# Shaping a nanobody against a clostridial SUKH-3 protein

The target was a SUKH-3 domain-containing protein from Clostridium. Its binding site combined a hydrophobic patch bordered by charged residues, an aromatic helix face and a loop near the C-terminus.

Target sequence: MNEKSKEILKEAGWYEGRNIDIDDIVKFCEEGGYEVFPKAREFFKEFGDIIVKKDGYDYHIFNLKEVFAGRQYNGCLSKVIRKVIGEKVLLIGNIYGFMFDLYISESGKIYDDQAYLGENIYEAWDCILETLSTDEDRKRYLLWEEIGLKDAFWEAYNEVYYGDKLRERIINLQQEGLSNKDIAKAINMREEFVVKLATKNK

Starting nanobody: EVQLVESGGGVVQPGGSLRLSCVASRIDVRFRRFAWYRQTPGNQRDWLATIREGDSTYYADSVKGRFTVSRDNAKNTVYLQMNSLRPEDTALYYCRDGLEGYWGQGTLVTVSS

The predicted pose of the binder on its target:
Amino acid sequence: MNEKSKEILKEAGWYEGRNIDIDDIVKFCEEGGYEVFPKAREFFKEFGDIIVKKDGYDYHIFNLKEVFAGRQYNGCLSKVIRKVIGEKVLLIGNIYGFMFDLYISESGKIYDDQAYLGENIYEAWDCILETLSTDEDRKRYLLWEEIGLKDAFWEAYNEVYYGDKLRERIINLQQEGLSNKDIAKAINMREEFVVKLATKNK
Amino acid sequence: EVQLVESGGGVVQPGGSLRLSCVASRIDVRFRRFAWYRQTPGNQRDWLATIREGDSTYYADSVKGRFTVSRDNAKNTVYLQMNSLRPEDTALYYCRDGLEGYWGQGTLVTVSS
Repeated sequence: MNEKSKEILKEAGWYEGRNIDIDDIVKFCEEGGYEVFPKAREFFKEFGDIIVKKDGYDYHIFNLKEVFAGRQYNGCLSKVIRKVIGEKVLLIGNIYGFMFDLYISESGKIYDDQAYLGENIYEAWDCILETLSTDEDRKRYLLWEEIGLKDAFWEAYNEVYYGDKLRERIINLQQEGLSNKDIAKAINMREEFVVKLATKNK
Repeated sequence: EVQLVESGGGVVQPGGSLRLSCVASRIDVRFRRFAWYRQTPGNQRDWLATIREGDSTYYADSVKGRFTVSRDNAKNTVYLQMNSLRPEDTALYYCRDGLEGYWGQGTLVTVSS
């Protein structure tokens, strides 16, 4: 991570060689049904409980009790992300004022709800903290579409939130007068998948 | 095609109230997350409030207790109820979709005597 990112993290309580006791963090995750695999343990030892403030408010939050304090159970995309990337993931924090959850994969890669942020947390900090040039940020903060995972993400997303009722939703939208093109936009799927689902088992 | 349109801004006295609306087209607000931001000239947008899937809500300290974010699924609309307004709340207010990053055009709120 670059020197600007290090300055921001030091203001938030990070320091070179930080290694905190993570027993309470691990207990919290395991009580919630989440395995804390080795890369997540490494993350929590160095960066656990850090809160980055912006203009006096908590903007990037790596204290999990605070992340979950106002959260209802069904607001987490971990089920979706796990299906998309094919490895275990763990929610490690929240960024941009509760807009996005941040995830670490079992291999140490970093994602938020809409994008890939890096091969490890050190790369991801520069994206999270916005310390890169615009050109470099565009090369490193990669949306699902930019890494060929848009269809996989939205298929998994719609399965989690609609389940078996996705076809019914498509048919209801057709009956409301929406074209298959408009339906595709509304559910964030390619038009050919909308047509396929609408005509399945006829 | 997909749009977010803010409205409900205006001029109000200190201590007054306004309700901002963010009408979404072609997205189902029920299954999305949205945030409200505000911006003064020459500054970055400041985060104010977020509503997540399942209606969990979060607030910046500067607006906590005064502002309430909510949604009306039947109208496909997200609201920001703003109470006890102060001169420092004067700004251009934006809503944003949290999964695709769409922005609205903004609605101006002016708090002055």

All structures and outcomes here were computed rather than measured, so every effect on binding is a prediction. Numbering is sequential along each chain and follows no antibody scheme. Target residues are labelled as such, and all others belong to the nanobody.

At the start, A35, W47, T50, Y58 and R96 covered the patch formed by target F98 and M99. F31, R32, L99 and E100 lay along the helix carrying target W154, Y157 and Y162. Each variant was made from the running best and compared with it.

## The central patch and its surroundings

R33K in CDR1 and Y58R in CDR2 together outperformed the starting design in silico. R33 had formed a salt bridge with target D113 and a hydrogen bond to the backbone of target M99. K33 bridged both target D101 and D113, although it sat near the positive target R71. R58 kept the tyrosine's contact with target F98 and also reached target E66, hydrogen-bonding to its backbone.

These added polar contacts may explain the gain, but the pose also shifted, bringing R26 onto target M189, and neither replacement was tested alone. This became the running best.

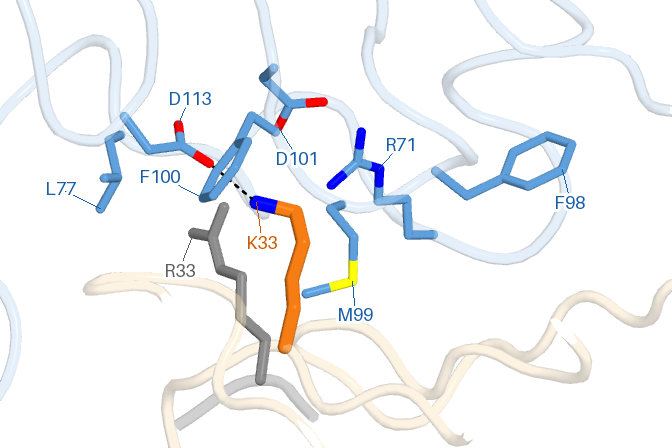
R33K near target R71, M99, D101 and D113, with the old side chain in gray, the new in orange and target residues in blue. These views use one predicted model apiece and draw its polar contacts as dashes; the text follows the consensus of the predictions, so the two can differ.

Combining F31V in CDR1 with R52I in CDR2 roughly matched the running best in silico and was not kept. V31 still touched target Y161 but lost the contacts with target Y157 and Y162. I52 gave up hydrogen bonds to the backbone of target V67 and A69, yet rested against target R71 without the arginine's like charge. Relief from repulsion may have offset the lost aromatic packing.

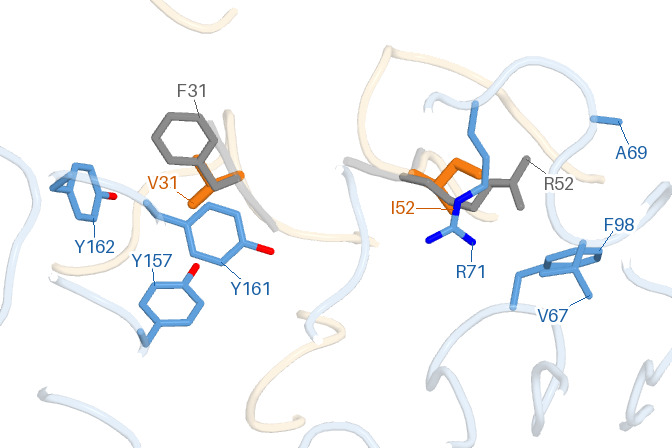
R52I and F31V with target V67, A69, R71, Y157, Y161 and Y162.

The CDR1 pair R26V and R32M underperformed by a wide margin in silico. R26 had lain against target K185 and M189, while R32 only grazed target W154 and Y157. The variant could not be placed reliably on the target, so the source of the damage remained unclear.

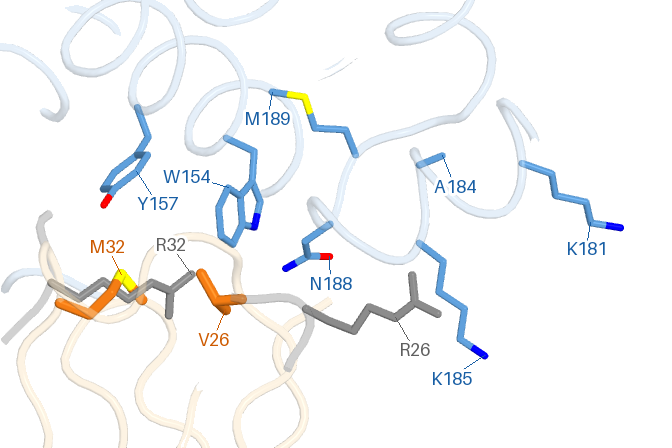
R26V and R32M with target W154, Y157, K185 and M189.

In CDR2, S56E with the reversion R58Y underperformed badly in silico. S56 had touched target G70, and the glutamate instead formed a salt bridge with target R71. Y58 retained target F98 but lost target E66. The pose moved, and CDR1 lost contacts with target Y162, N188 and M189. An attractive new charge pair apparently could not make up for losses across the interface.

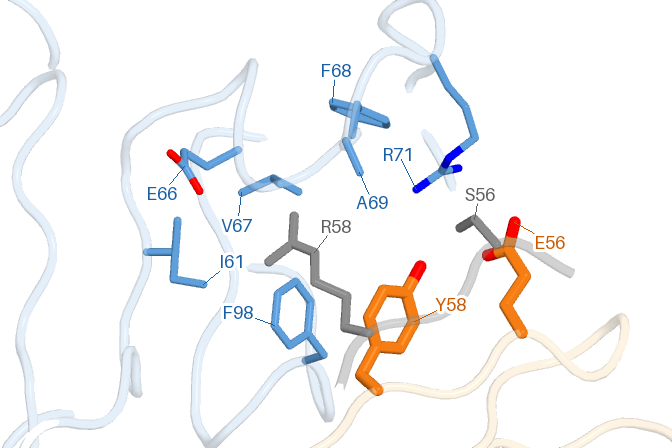
R58Y and S56E with target E66, A69, R71 and F98.

R52I, now paired with G101K in CDR3, outperformed the running best in silico. Isoleucine again kept the packing on target R71 while removing a nearby positive charge. G101 had scarcely reached target Q114, whereas the long lysine lay against target L143. Elsewhere, T50 and R58 gained hydrogen bonds to the target backbone, and W47 left target F98.

The contrast with the earlier R52I variant could reflect keeping F31, adding K101 or both. I52 and K101 were carried forward.

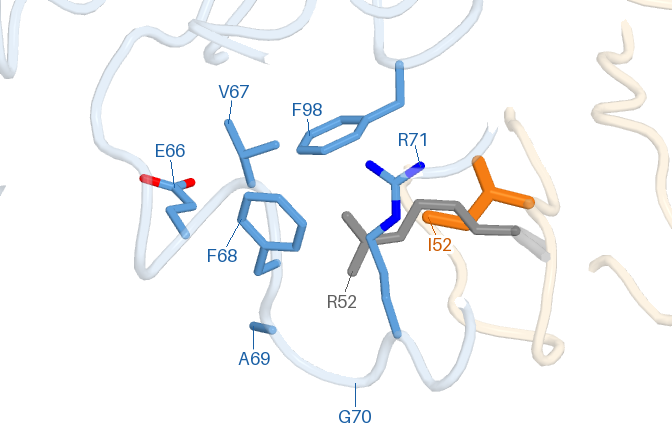
R52I beside target V67, A69, R71 and F98.

## The aromatic helix and the flanking loops

A variant with R26L and R30N, both in CDR1, underperformed in silico. R26 had spanned target A184, K185, M189 and R190, but the shorter leucine met only target A186. R30 had been marginally in touch with target Y162, and N30 found no stable partner. The pose shifted and D28 lost its backbone hydrogen bond to target N188, suggesting a looser predicted hold on the C-terminal loop.

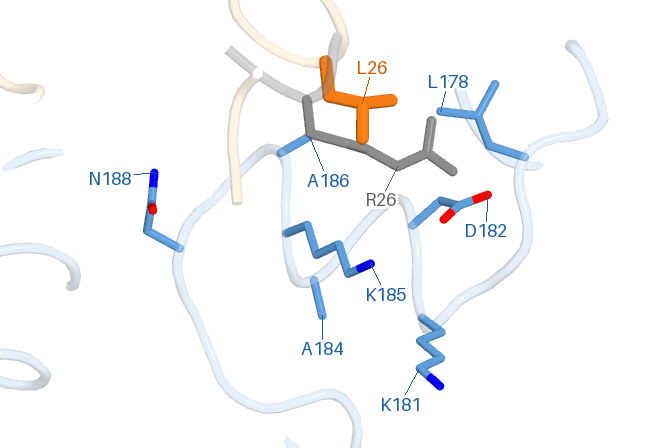
R26L beside target A184, K185, A186 and N188.

With R32K in CDR1 and G98D in CDR3, the nanobody greatly underperformed in silico. R32 had rested on target W154, and G98 had brushed target M99, F100 and Q114. No dependable pose emerged. Lysine lacks the flat guanidinium group that suits a tryptophan ring, and aspartate may have pushed charge into a tight, largely hydrophobic space. Either could have been responsible.

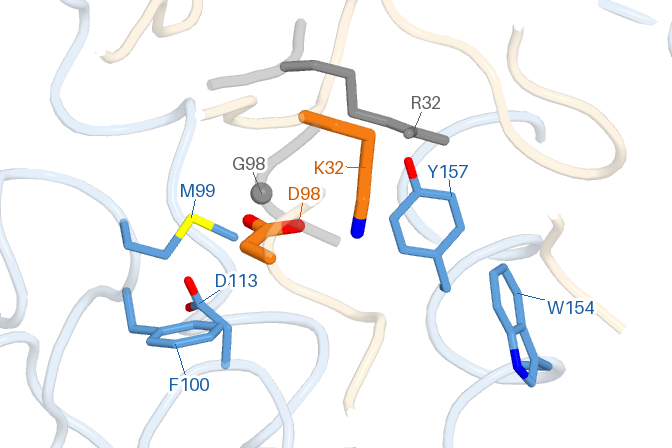
G98D and R32K with target M99, F100, D113, W154 and Y157.

The adjacent CDR3 replacements L99R and E100D also underperformed severely in silico. L99 had nestled among target D113, F153, W154 and Y157, while E100 touched target W154 and paired with target R190. The new contacts were uncertain, but arginine plausibly fitted the mostly aromatic pocket poorly, and the shorter aspartate may not have reached its partner.

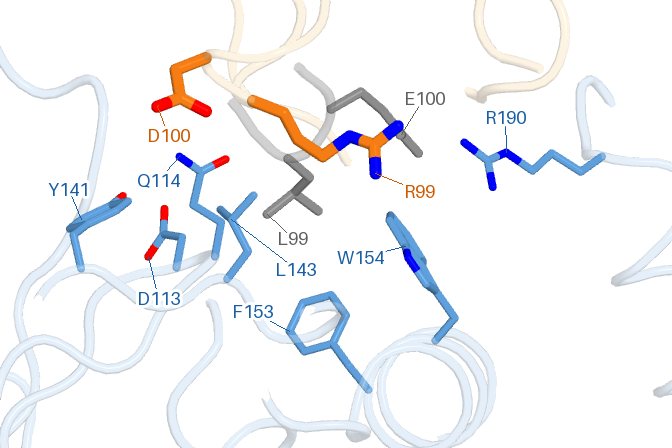
L99R and E100D, laid onto the earlier design's pose, with target D113, F153, W154 and R190.

The reversion K33R together with I52K led to marked underperformance in silico. K33 had paired with target D101 and D113, and I52 had offered target R71 a neutral surface. The variant had no trustworthy pose. By inference, it risked losing the double salt bridge and renewing the repulsion from target R71. The starting design had held a pose with arginine at both positions, however, so charge alone was an incomplete explanation.

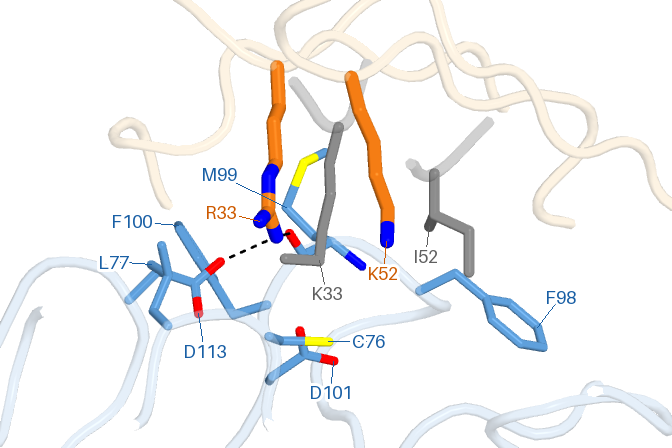
K33R and I52K with target F98, M99, D101 and D113.

V29I in CDR1 plus S56L in CDR2 outperformed the running best in silico, and both were kept. Position 29 had no persistent target contact before or after. L56 exchanged the serine's hydrogen bond to the backbone of target A69 for packing across target G70 as well as R71. That broader nonpolar contact may have helped, even though F31 lost its backbone hydrogen bond to target Y157. An indirect effect of I29 on loop shape also remained possible.

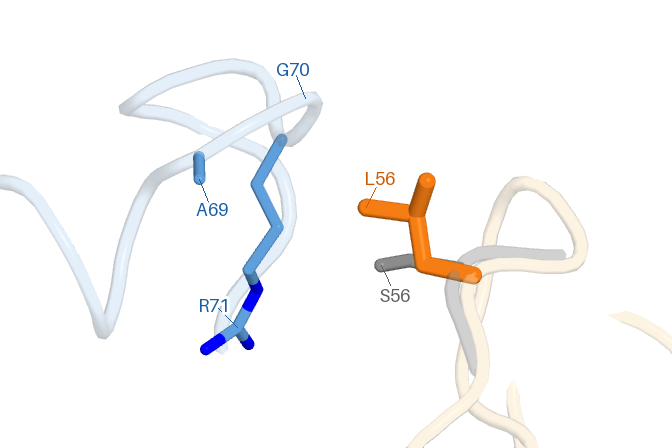
S56L beside target A69, G70 and R71.

## The C-terminal loop and the rim of the patch

When R26L was paired with E53Q in CDR2, the variant underperformed heavily in silico. L26 touched target L178 and A186 in place of target A184, K185 and M189, and both I27 and D28 lost their backbone hydrogen bonds to target N188. Q53 stayed against target G75 but, being neutral, lost the salt bridge to target R71. Both R26L variants thus disturbed the backbone pairing, which suggested that R26 helped position CDR1.

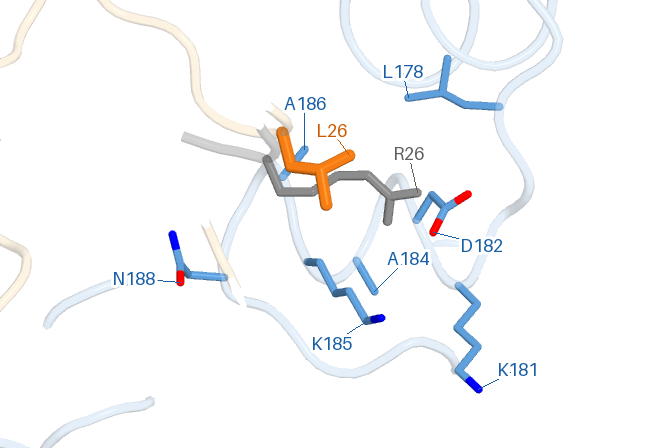
R26L among target L178, A184, K185, A186 and N188.

A35M in CDR1 and Y102W in CDR3 together underperformed by a large amount in silico. A35 had sat directly against target M99, while Y102 only skimmed target R190. The complex could not be modelled with confidence. Crowding by methionine where an alanine already made contact was one plausible cause, though the larger tryptophan could also have contributed.

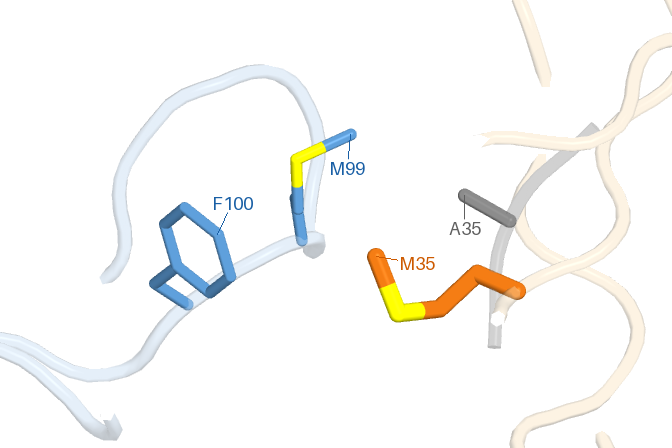
A35M beside target M99 and F100.

The aromatic replacements R26F and L56Y underperformed in silico. F26 retained the arginine's packing partners, target A184, K185 and M189. Y56 kept target G70, left target R71 and reached target A69 and F98. With so much packing preserved, the contacts did not clearly explain the decline.

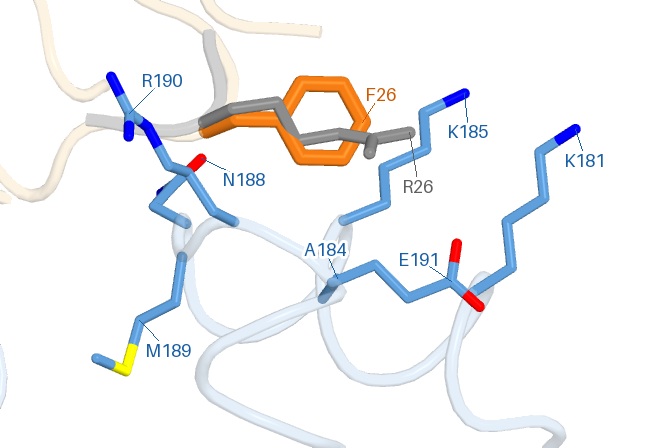
R26F beside target A184, K185, N188 and M189.

## The acidic edge and the aromatic contacts

R58G in CDR2 with R96M in CDR3 underperformed sharply in silico. R58 had covered target F98, and R96 had combined packing on target M99 with salt bridges to target D135 and E136. No reliable placement was found. Glycine leaves no side chain for packing and methionine cannot form salt bridges, so both replacements probably removed useful interactions.

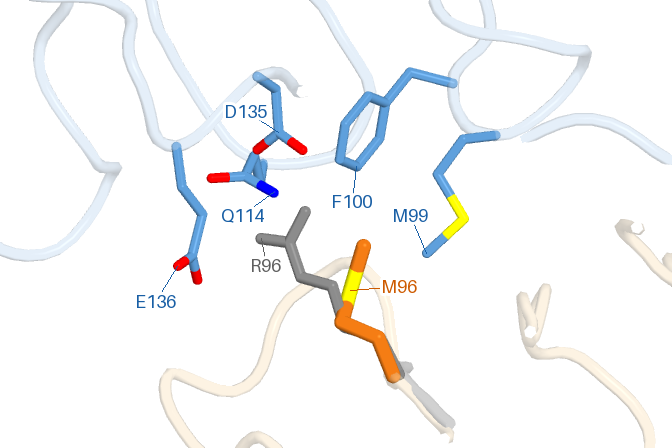
R96M, superimposed on the earlier design's pose, with target M99, D135 and E136.

A variant carrying D28M in CDR1 and R96H likewise underperformed by far in silico. D28 had hydrogen-bonded to target Y162 and paired backbones with target N188. The new pose was unresolved, but methionine is a poor hydrogen-bond partner, and histidine is shorter than arginine and mostly neutral. Both variants at position 96 were consistent with the acidic edge favoring a long, positive side chain, although neither isolated it.

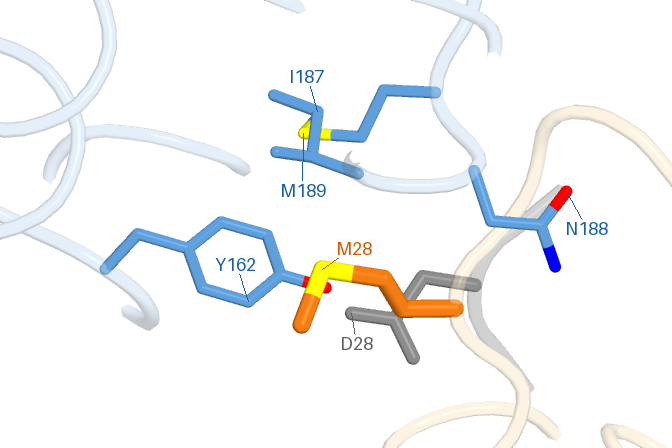
D28M beside target Y162, I187, N188 and M189.

Within CDR1, R32L and F34I substantially underperformed in silico. R32 had leaned on target W154, whereas F34 had hardly met target M99, and the variant settled into no convincing pose. Methionine, lysine and leucine at position 32 had all accompanied large losses, hinting that arginine mattered there. F34I might also have altered the nanobody's own core packing.

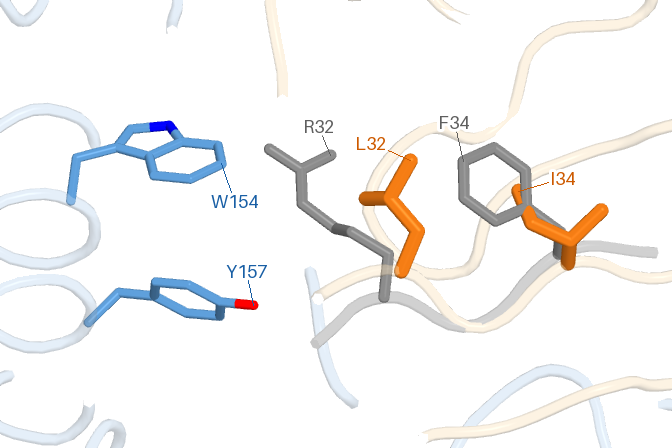
R32L and F34I with target W154 and Y157.

The CDR2 combination I52W and R58P underperformed drastically in silico. I52 and R58 had packed against target R71 and F98, respectively, and their successors could not be positioned with any certainty. Tryptophan may have been too bulky, while proline may have distorted the backbone.

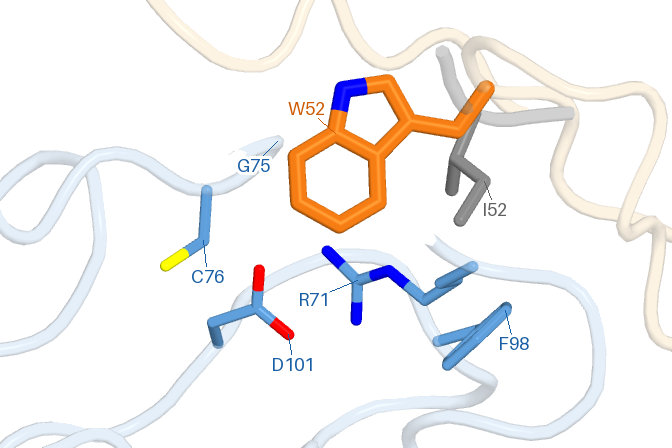
I52W, overlaid on the earlier design's pose, with target R71, G75, F98 and D101.

## The whole interface

The best design overall was the V29I and S56L variant, which also carried R33K, R52I, Y58R and G101K. It far outperformed the starting nanobody in silico, and its interface was predicted with confidence.

Final nanobody: EVQLVESGGGVVQPGGSLRLSCVASRIDIRFRKFAWYRQTPGNQRDWLATIIEGDLTRYADSVKGRFTVSRDNAKNTVYLQMNSLRPEDTALYYCRDGLEKYWGQGTLVTVSS

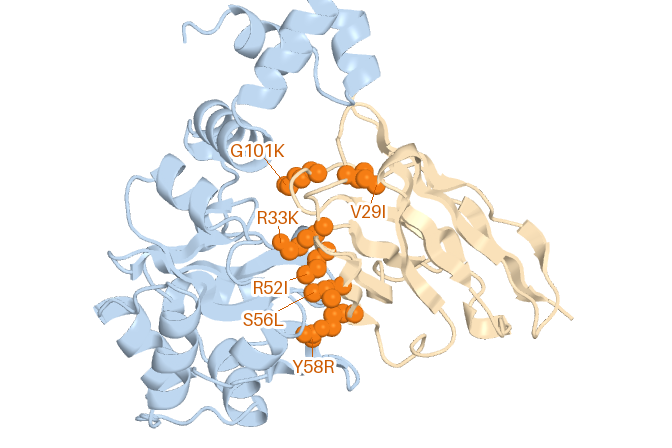
The final complex, with the target in pale blue, the nanobody in pale orange and side chains that differ from the start as orange spheres.

Because replacements came in pairs, the preferences at single positions are inferences. Around the central patch, the predictions favored a small A35 against target M99 and long, positive side chains nearby: K33 for target D101 and D113, R96 for target D135 and E136, and R58 over target F98. Beside target R71, they favored medium-sized aliphatic residues at 52 and 56, with E53 supplying the opposite charge.

Along the aromatic helix, the favored set was an aromatic F31, an arginine at 32 and a hydrophobic L99, with K101 reaching target L143 nearby. At the C-terminal loop, the predictions favored keeping R26, the backbone pairing of I27 and D28 with target N188, and the salt bridge from E100 to target R190.

They disfavored variants that removed the arginines at 26, 32, 58 or 96, put bulky residues at 35 or 52, or placed charge at 56, 98 or 99. A new local contact was no help in the models when it came with a weaker hold by CDR1 on the target's C-terminal loop.